The target was an addiction module antidote protein of the HigA family, from unclassified Betaproteobacteria: MKSLRDPKRKPAHPGEVLREDVMPALGMTQGEFAKCLGVDRLSVSELLHGKRALSADVAVRIGRLTNLN

The starting binder was a nanobody (VHH) of 119 residues: QVQLVESGGGLVQAGGTLKLSCAASGSTSSISLMAWYRQAPGKQRELVASILGNGRTYYADSVKGRFTISKDNAENTLYLRMNSLKPEDTAVYYCKALIIYPPGAYEYWGQGTQVTVSS

Modelled complex:
Amino acid sequence: MKSLRDPKRKPAHPGEVLREDVMPALGMTQGEFAKCLGVDRLSVSELLHGKRALSADVAVRIGRLTNLN
Amino acid sequence: QVQLVESGGGLVQAGGTLKLSCAASGSTSSISLMAWYRQAPGKQRELVASILGNGRTYYADSVKGRFTISKDNAENTLYLRMNSLKPEDTAVYYCKALIIYPPGAYEYWGQGTQVTVSS
Repeated sequence: MKSLRDPKRKPAHPGEVLREDVMPALGMTQGEFAKCLGVDRLSVSELLHGKRALSADVAVRIGRLTNLN
Repeated sequence: QVQLVESGGGLVQAGGTLKLSCAASGSTSSISLMAWYRQAPGKQRELVASILGNGRTYYADSVKGRFTISKDNAENTLYLRMNSLKPEDTAVYYCKALIIYPPGAYEYWGQGTQVTVSS
């Protein structure tokens, strides 16, 4: 399936941007990501594929891994 | 809320070097990630390189060892140094900034700068 990341389209879910932009730069597996976030692997898969909302708590933990504000 | 302005594109012979700049203004303290994308005629836009706030970087396989992404945090300026350029690198290069703000995410794009590599 071709990417839906057209510059004129805003992402509908933060999982899309995490999967396409953030995960490559982190250089870790989804399992490692889950361990760092304190959630199970299914939760990470669901987040990255837009099936689970990004909670504030998980967002803080992602920020610590990436030095986000 | 973020404005991005690219510069540094142009025409260069194969084997040459270019340095692209992307000046960010506006709500720059909220930026989670910056990246360079490129789009060649008839092709989909592709990720070239990205840099996280902690300094970690990513490079597409096609540019590894030739391109270097960097960011000047004091100037809020993103750079892409492109060495050993090939005709296949010909594309419009776009700067991107990402703000992740739960429950959503926001993408900001520059207008692009043309890079043309002649054989």

Every structure here was computed, as was each verdict on whether a mutation strengthened, weakened or maintained binding; nothing was measured. Residues are numbered sequentially along each chain, not by an antibody scheme.

The site spanned two helical stretches of the target, roughly P14 to L26 and A56 to N67, and their neighboring loops. The binder's CDR2 lay across target P24, A25, L26, T66 and N67, while CDR3 reached target P14, V17, L54 and A59. Binder L33, Y37 and K96 gathered around target D21. Each mutant was built on, and compared with, the best design so far, called the incumbent.

## Mutant 1: K96V, L98I, G104Y

These three CDR3 mutations together were predicted to diminish binding, and the starting design remained the incumbent. K96 had formed a salt bridge with target D21, although it also lay near the like charge of target R5. Valine made no lasting contact. I98 kept the packing on target V17 and added D21, while Y104, like the glycine before it, only grazed target P14. The lost salt bridge was a plausible cause, but was not tested alone here.

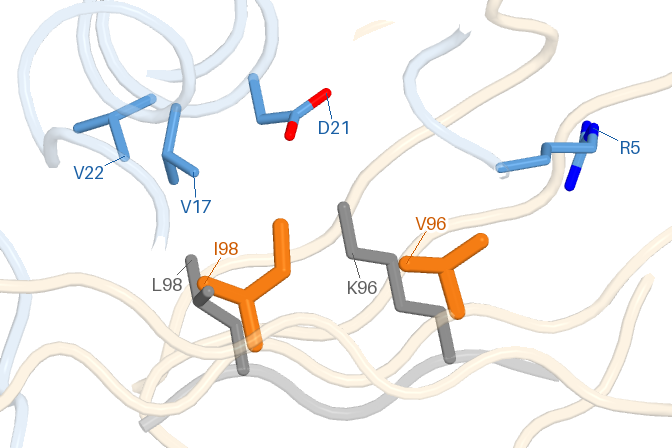
L98I and K96V near target R5, V17, D21 and V22, with old side chains in gray, new ones in orange and target residues in blue. The close-ups each come from a single predicted structure, whose polar contacts are dashed; the discussion ignores those that don't recur across predictions.

## Mutant 2: S50Y

S50Y, in CDR2, was expected to hurt badly and was not kept. The serine had sat just at the edge of contact with target D21 and A25. With tyrosine, the binder could not be placed reliably on the target. There were thus no new contacts to read, but the space may have been too tight for a ring.

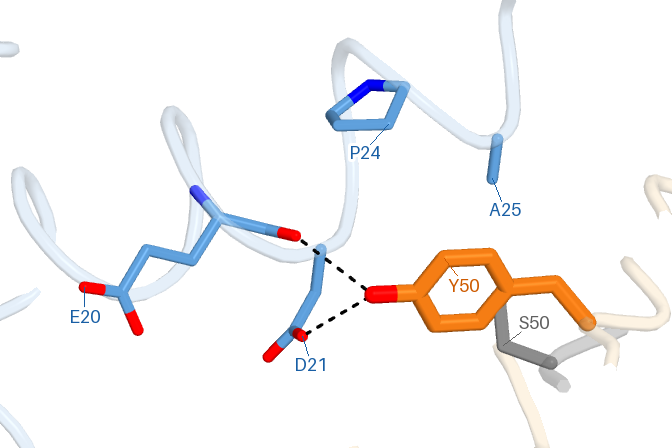
S50Y with target E20, D21, P24 and A25.

## Mutant 3: A105M

The modelled interface improved with A105M in CDR3, and this mutant became the incumbent. Alanine had rested on target P14 and V17. Methionine reached target V17, L18, L54 and I62, and its backbone hydrogen-bonded to that of target A12. A long, flexible, nonpolar side chain seemed well suited to this hydrophobic patch between the helices. The pose also shifted, bringing binder I100 onto target A59 and I62 and binder S32 onto target T66, at the cost of some packing by binder L33, Y58 and P102.

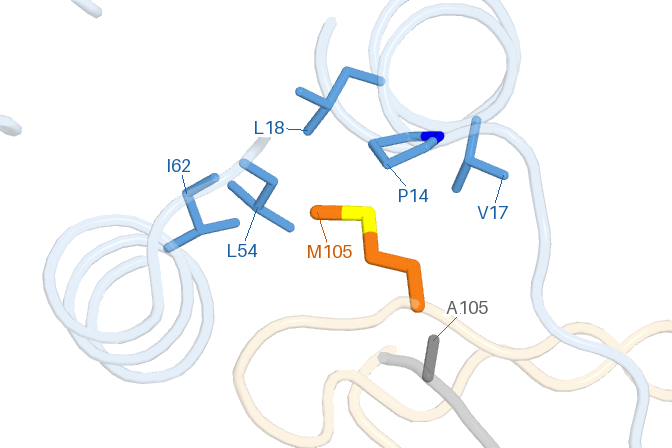
A105M among target P14, V17, L18, L54 and I62.

## Mutant 4: L52A

Shortening L52 in CDR2 to alanine was predicted to diminish binding, so the leucine stayed. It had spanned target A25, L26 and T66, touching both helices, whereas alanine reached only T66. Binder S32 also came off target T66. The position apparently needed enough nonpolar bulk to bridge the two helices.

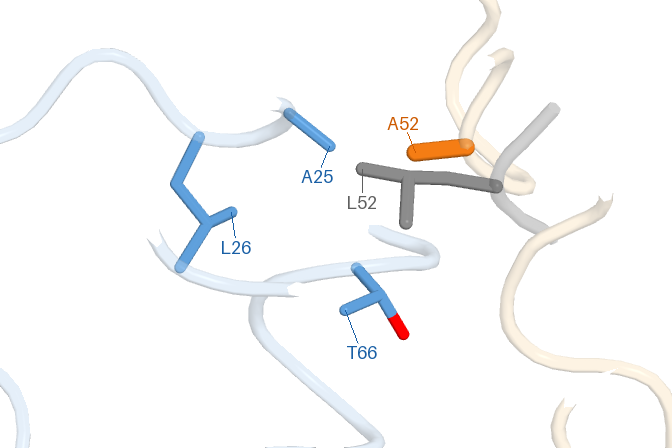
L52A beside target A25, L26 and T66.

## Mutant 5: L98W

With L98W in CDR3, the modelled interface deteriorated and the incumbent stood. Leucine had packed on target V17, and tryptophan extended this to L18 and V22. Binder L33 and Y58 regained some packing, but binder M105 and E107 lost hold of target V17, and S32 left target T66. The large ring may have won its contacts by displacing its neighbors.

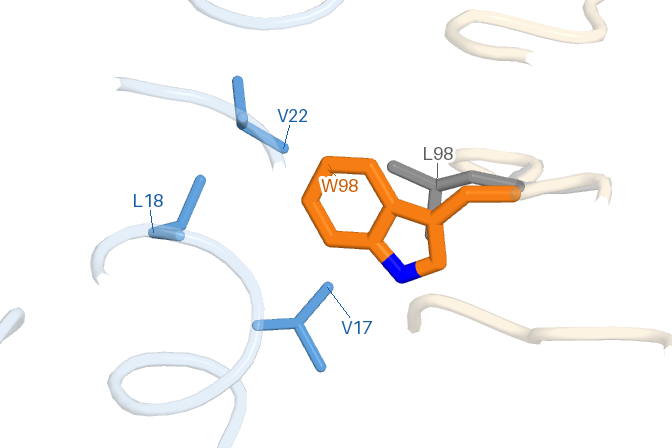
L98W against target V17, L18 and V22.

## Mutant 6: K96L

K96L, in CDR3, was expected to hurt severely and was discarded. Lysine had both packed on target D21 and paired with its charge, while leucine hardly reached it. The pose shifted, and although binder L47 met target P24, binder N54 lost hydrogen bonds to the backbone of target L65 and T66. Taken with K96V, this suggested that a nonpolar side chain could not replace the positive charge facing the aspartate.

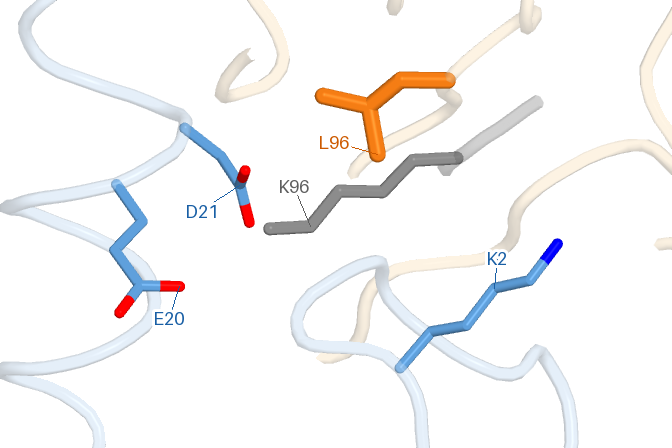
K96L with target K2, E20 and D21.

## Mutant 7: G104E

G104E, in CDR3, was predicted to boost binding and was carried forward. Glycine had only brushed target L54, whereas glutamate packed on target P11. Binder S32 lost its contact with target T66, and binder E107 its contact with target V17. The new surface against the proline may have helped. An acid also seemed reasonable near the target's basic R9 and K10, but it formed no salt bridge.

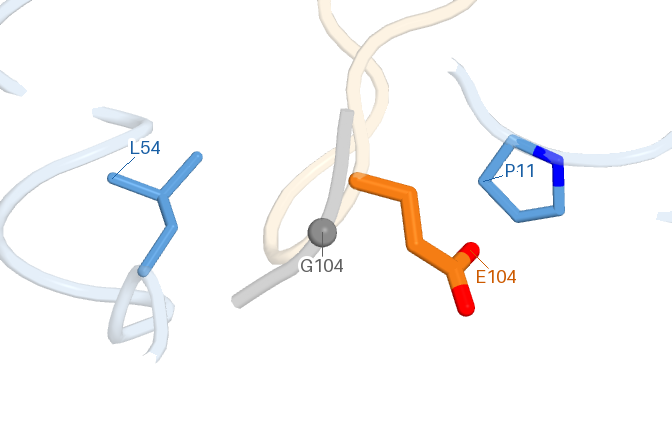
G104E near target P11 and L54.

## Mutant 8: L33T, K96Y, Y101H

Combining L33T in CDR1 with K96Y and Y101H in CDR3 made the modelled interface deteriorate sharply, and none was kept. L33 and K96 had both pressed on target D21, while Y101 had no persistent contact. The mutant yielded no trustworthy pose. Removing the salt bridge again fitted the earlier losses at position 96, although the other mutations could have contributed.

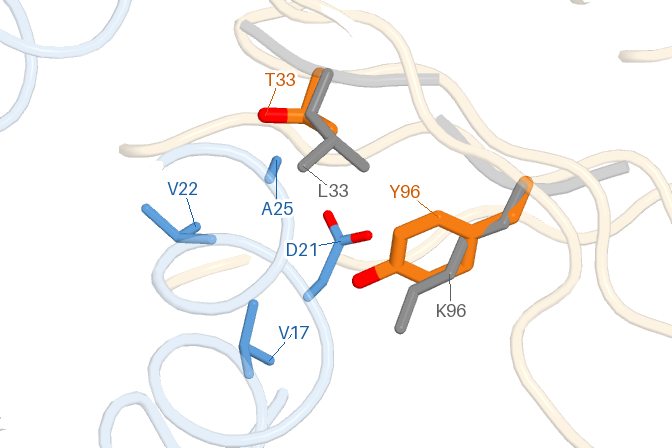
L33T and K96Y with target V17, D21, V22 and A25.

## Mutant 9: L33Y, R56K, Y101E

This set, with a mutation in each CDR, was expected to help and gave the new incumbent. Y33 kept leucine's packing on target D21, added a hydrogen bond to it and reached A25. E101 turned an idle position into a salt bridge with target R9, to which binder Y108 now hydrogen-bonded as well. K56 retained a hydrogen bond to the backbone of target L26, but gave up arginine's bond to A25 and its packing on L26. The new partners for the target's charged residues offered a likely explanation, though no single mutation could be credited.

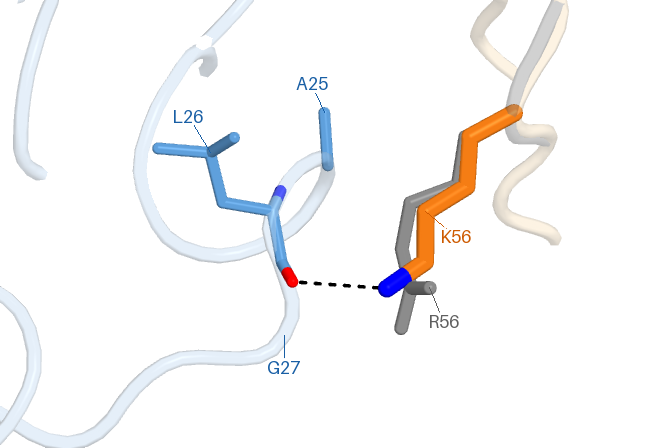
R56K beside target A25, L26 and G27.

## Mutant 10: Y33N, L98F, P102L

Y33N in CDR1, with L98F and P102L in CDR3, was predicted to diminish binding greatly, leaving the incumbent in place. Asparagine lost the tyrosine's hydrogen bond and packing, and only skimmed target D21 and V22. F98 packed on target V17, as leucine had. L102 kept the proline's contacts with target A56 and A59 but missed V60. The pose shifted, and binder K56, K96 and I100 each lost contacts. A weaker hold on D21 and a less rigid CDR3 could both have mattered.

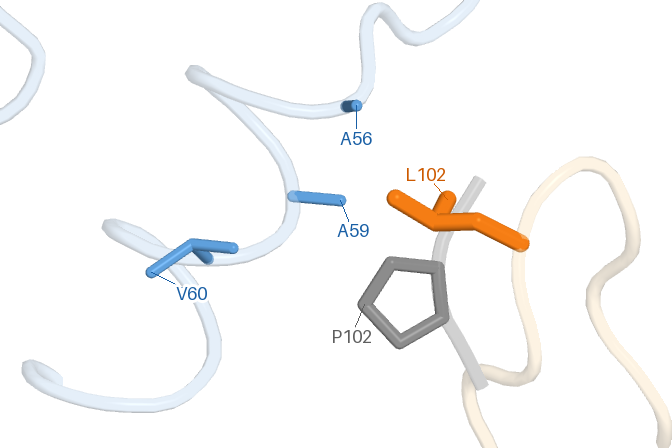
P102L against target A56, A59 and V60.

## Mutant 11: S50F

The modelled interface deteriorated markedly with S50F in CDR2, and the serine was retained. It had made only glancing contact with target A25, and phenylalanine left the binder without a dependable pose. Since tyrosine had done the same, the shared aromatic bulk was a likelier problem than tyrosine's hydroxyl.

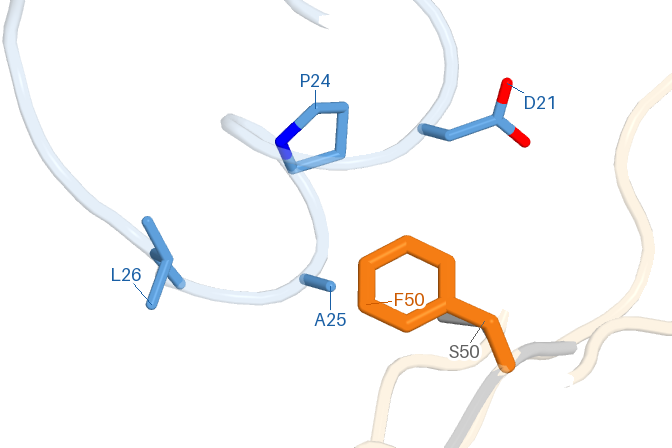
S50F, laid onto the incumbent's pose, with target D21, P24, A25 and L26.

## Mutant 12: G53N, I99T

Together, G53N in CDR2 and I99T in CDR3 were predicted to boost binding, and both entered the incumbent. Position 53 traded a backbone hydrogen bond with target T66 for a hydrogen bond to target N67. Binder N54 gained a bond to the backbone of target T66 and lost one to L65, while binder S32 returned to T66. I99 had made no stable contact, and threonine came only just within reach of target R9. The rearranged polar contacts at the helix end may have helped, but the contacts did not show which mutation mattered.

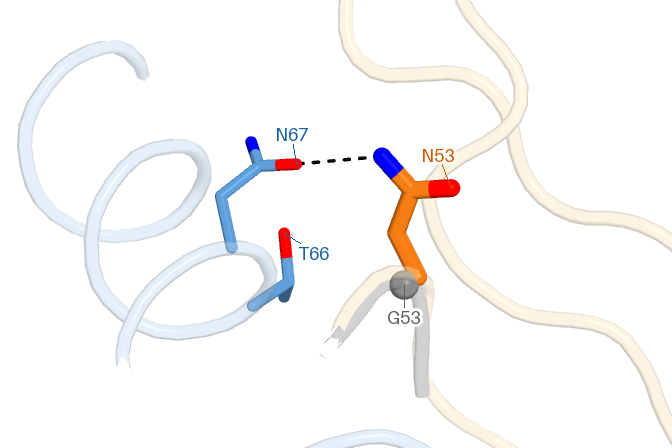
G53N next to target T66 and N67.

## Mutant 13: L52N, E104W

Pairing L52N in CDR2 with E104W in CDR3 was expected to hurt heavily, and the pair was dropped. L52 had covered target A25, L26 and T66, and E104 had rested on target P11. No credible pose emerged for the mutant. A polar amide was probably a poor match for the leucine's largely nonpolar surroundings, but the bulky tryptophan might equally have been responsible.

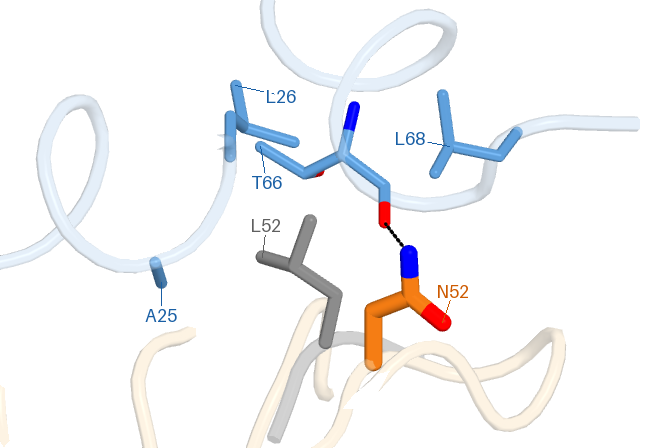
L52N with target A25, L26, T66 and L68.

## Mutant 14: N53G, K56R

Restoring these two starting residues in CDR2 left predicted binding essentially unchanged, and the incumbent was kept. G53 gave up the hydrogen bond to target N67 and recovered the backbone bond with T66. R56 again packed on target L26 and bonded to the backbone of A25 as well as L26. Either both positions tolerated both residues or the effects cancelled, which cautioned against crediting N53 or K56 for the earlier gains.

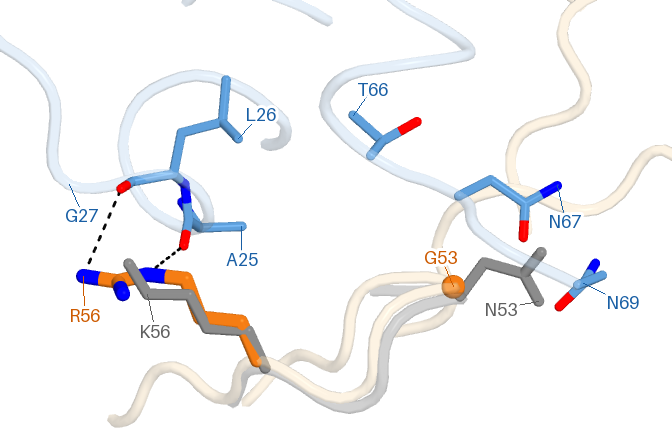
K56R and N53G with target A25, L26, G27, T66, N67 and N69.

## Mutant 15: S32A, K56R, P103G

Predicted binding was greatly diminished by S32A in CDR1, K56R in CDR2 and P103G in CDR3, so none was adopted. A32 packed on target T66 as serine had, and R56 made the same contacts as in the previous mutant. P103 had packed on target A56, but glycine merely skirted that region, and neighboring P102 came off target A59 and V60. Swapping a rigid proline for flexible glycine may have loosened the CDR3 tip, though this mutation was not isolated.

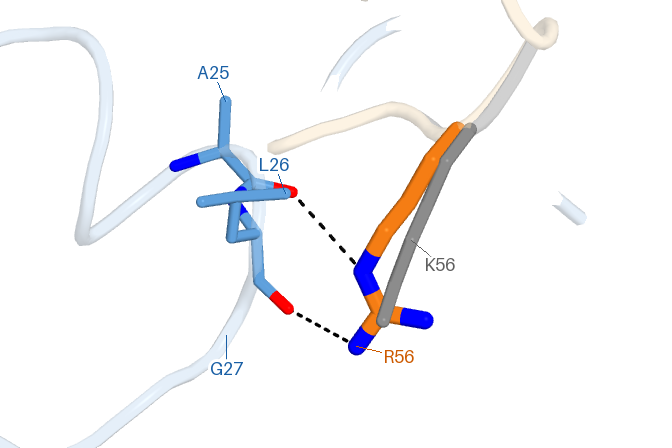
K56R near target A25, L26 and G27.

## Mutant 16: I100T

I100T, in CDR3, was expected to hurt and was set aside. Isoleucine had packed on target A59 and I62, whereas the smaller, more polar threonine scarcely met A59. Binder S32 and N54 also lost contacts with target T66. Both side chains are branched near the backbone, so the extra reach and hydrophobicity of isoleucine were probably what this helix face favored.

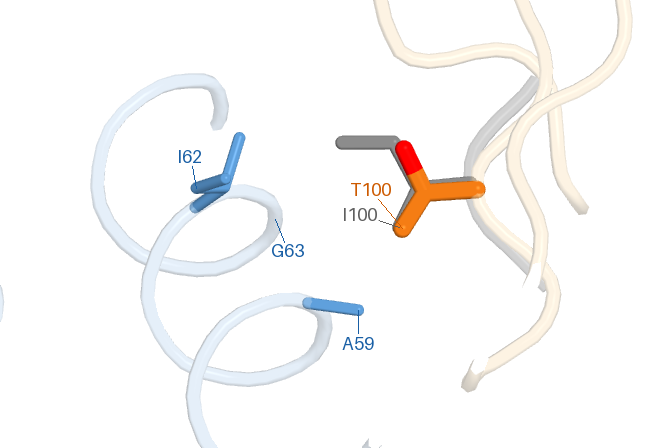
I100T facing target A59, I62 and G63.

## Mutant 17: Y58D, P103A, Y108G

The modelled interface deteriorated steeply when Y58D in CDR2 joined P103A and Y108G in CDR3, and the incumbent held. Aspartate largely lost the tyrosine's packing on target P24. Glycine at 108 gave up both the hydrogen bond and the packing with target R9. A103 still lay on target A56, although binder P102 slipped off target A59. Removing aromatic rings from both edges of the site was a plausible cause, but could not be separated from the loss of the proline.

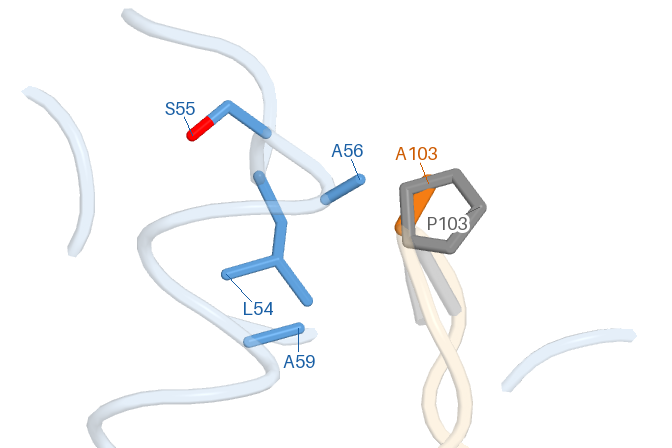
P103A with target L54, S55, A56 and A59.

## Mutant 18: M105A

Returning position 105 in CDR3 to alanine was predicted to diminish binding substantially, and methionine stayed. Alanine touched target P14 in place of V17, L18 and L54, and binder S32, K96 and I100 lost packing too. The backbone hydrogen bond with target A12 survived. This pointed to the side chain's filling of the hydrophobic patch, more than that bond, as the source of methionine's advantage.

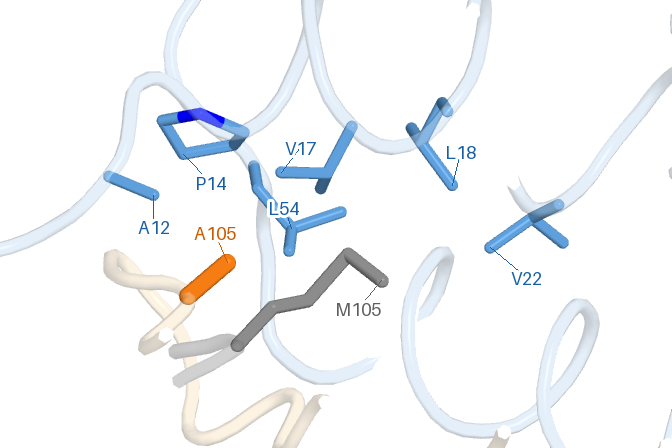
M105A among target A12, P14, V17, L18, V22 and L54.

## Mutant 19: E107H

With E107H in CDR3, the modelled interface held steady, and the incumbent was not replaced. Both side chains packed on target A12, and binder N54 regained a hydrogen bond to the backbone of target L65. E107 had formed a salt bridge with target R5 in the starting design but no longer did so, which may explain why its charge was dispensable.

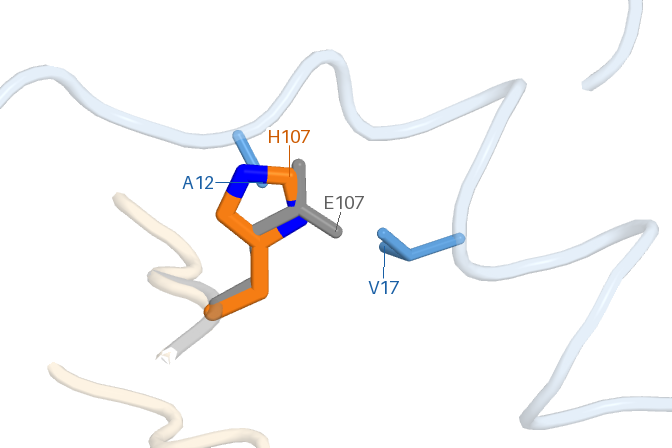
E107H beside target A12 and V17.

## The resulting design

The best design overall was mutant 12, carrying L33Y, G53N, R56K, I99T, Y101E, G104E and A105M. It was predicted to bind far better than the starting nanobody, and its interface was modelled with confidence.

Its sequence was: QVQLVESGGGLVQAGGTLKLSCAASGSTSSISYMAWYRQAPGKQRELVASILNNGKTYYADSVKGRFTISKDNAENTLYLRMNSLKPEDTAVYYCKALTIEPPEMYEYWGQGTQVTVSS

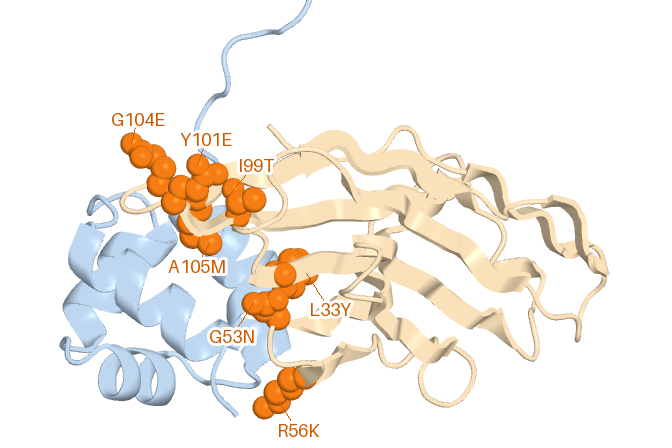
The whole final complex, with the target in pale blue, the binder in pale orange and side chains that differ from the start as orange spheres.

## What the target wanted

The predictions favored a binder that covered the hydrophobic surface between the target's helices and supplied partners for the charges beside it. Single mutations gave the firmest evidence. Binder position 105 needed a long nonpolar side chain, methionine, against target V17, L18 and L54. Position 100 favored isoleucine on target A59 and I62, and position 52 favored leucine across target A25, L26 and T66. Position 96 needed its lysine opposite target D21, and glutamate at 104, lying on target P11, was preferred to glycine.

With less certainty, since these were changed only in combination, the predictions favored Y33 joining Y37 at target D21, E101 and Y108 at target R9, Y58 on target P24, and prolines at 102 and 103 against the helix beginning at target A56. Position 107 accepted histidine, and positions 53 and 56 accepted their starting residues when restored together.

The changes to avoid were aromatic rings at binder position 50, tryptophan at 98, loss of the positive charge at 96, and smaller side chains at 52, 100 or 105.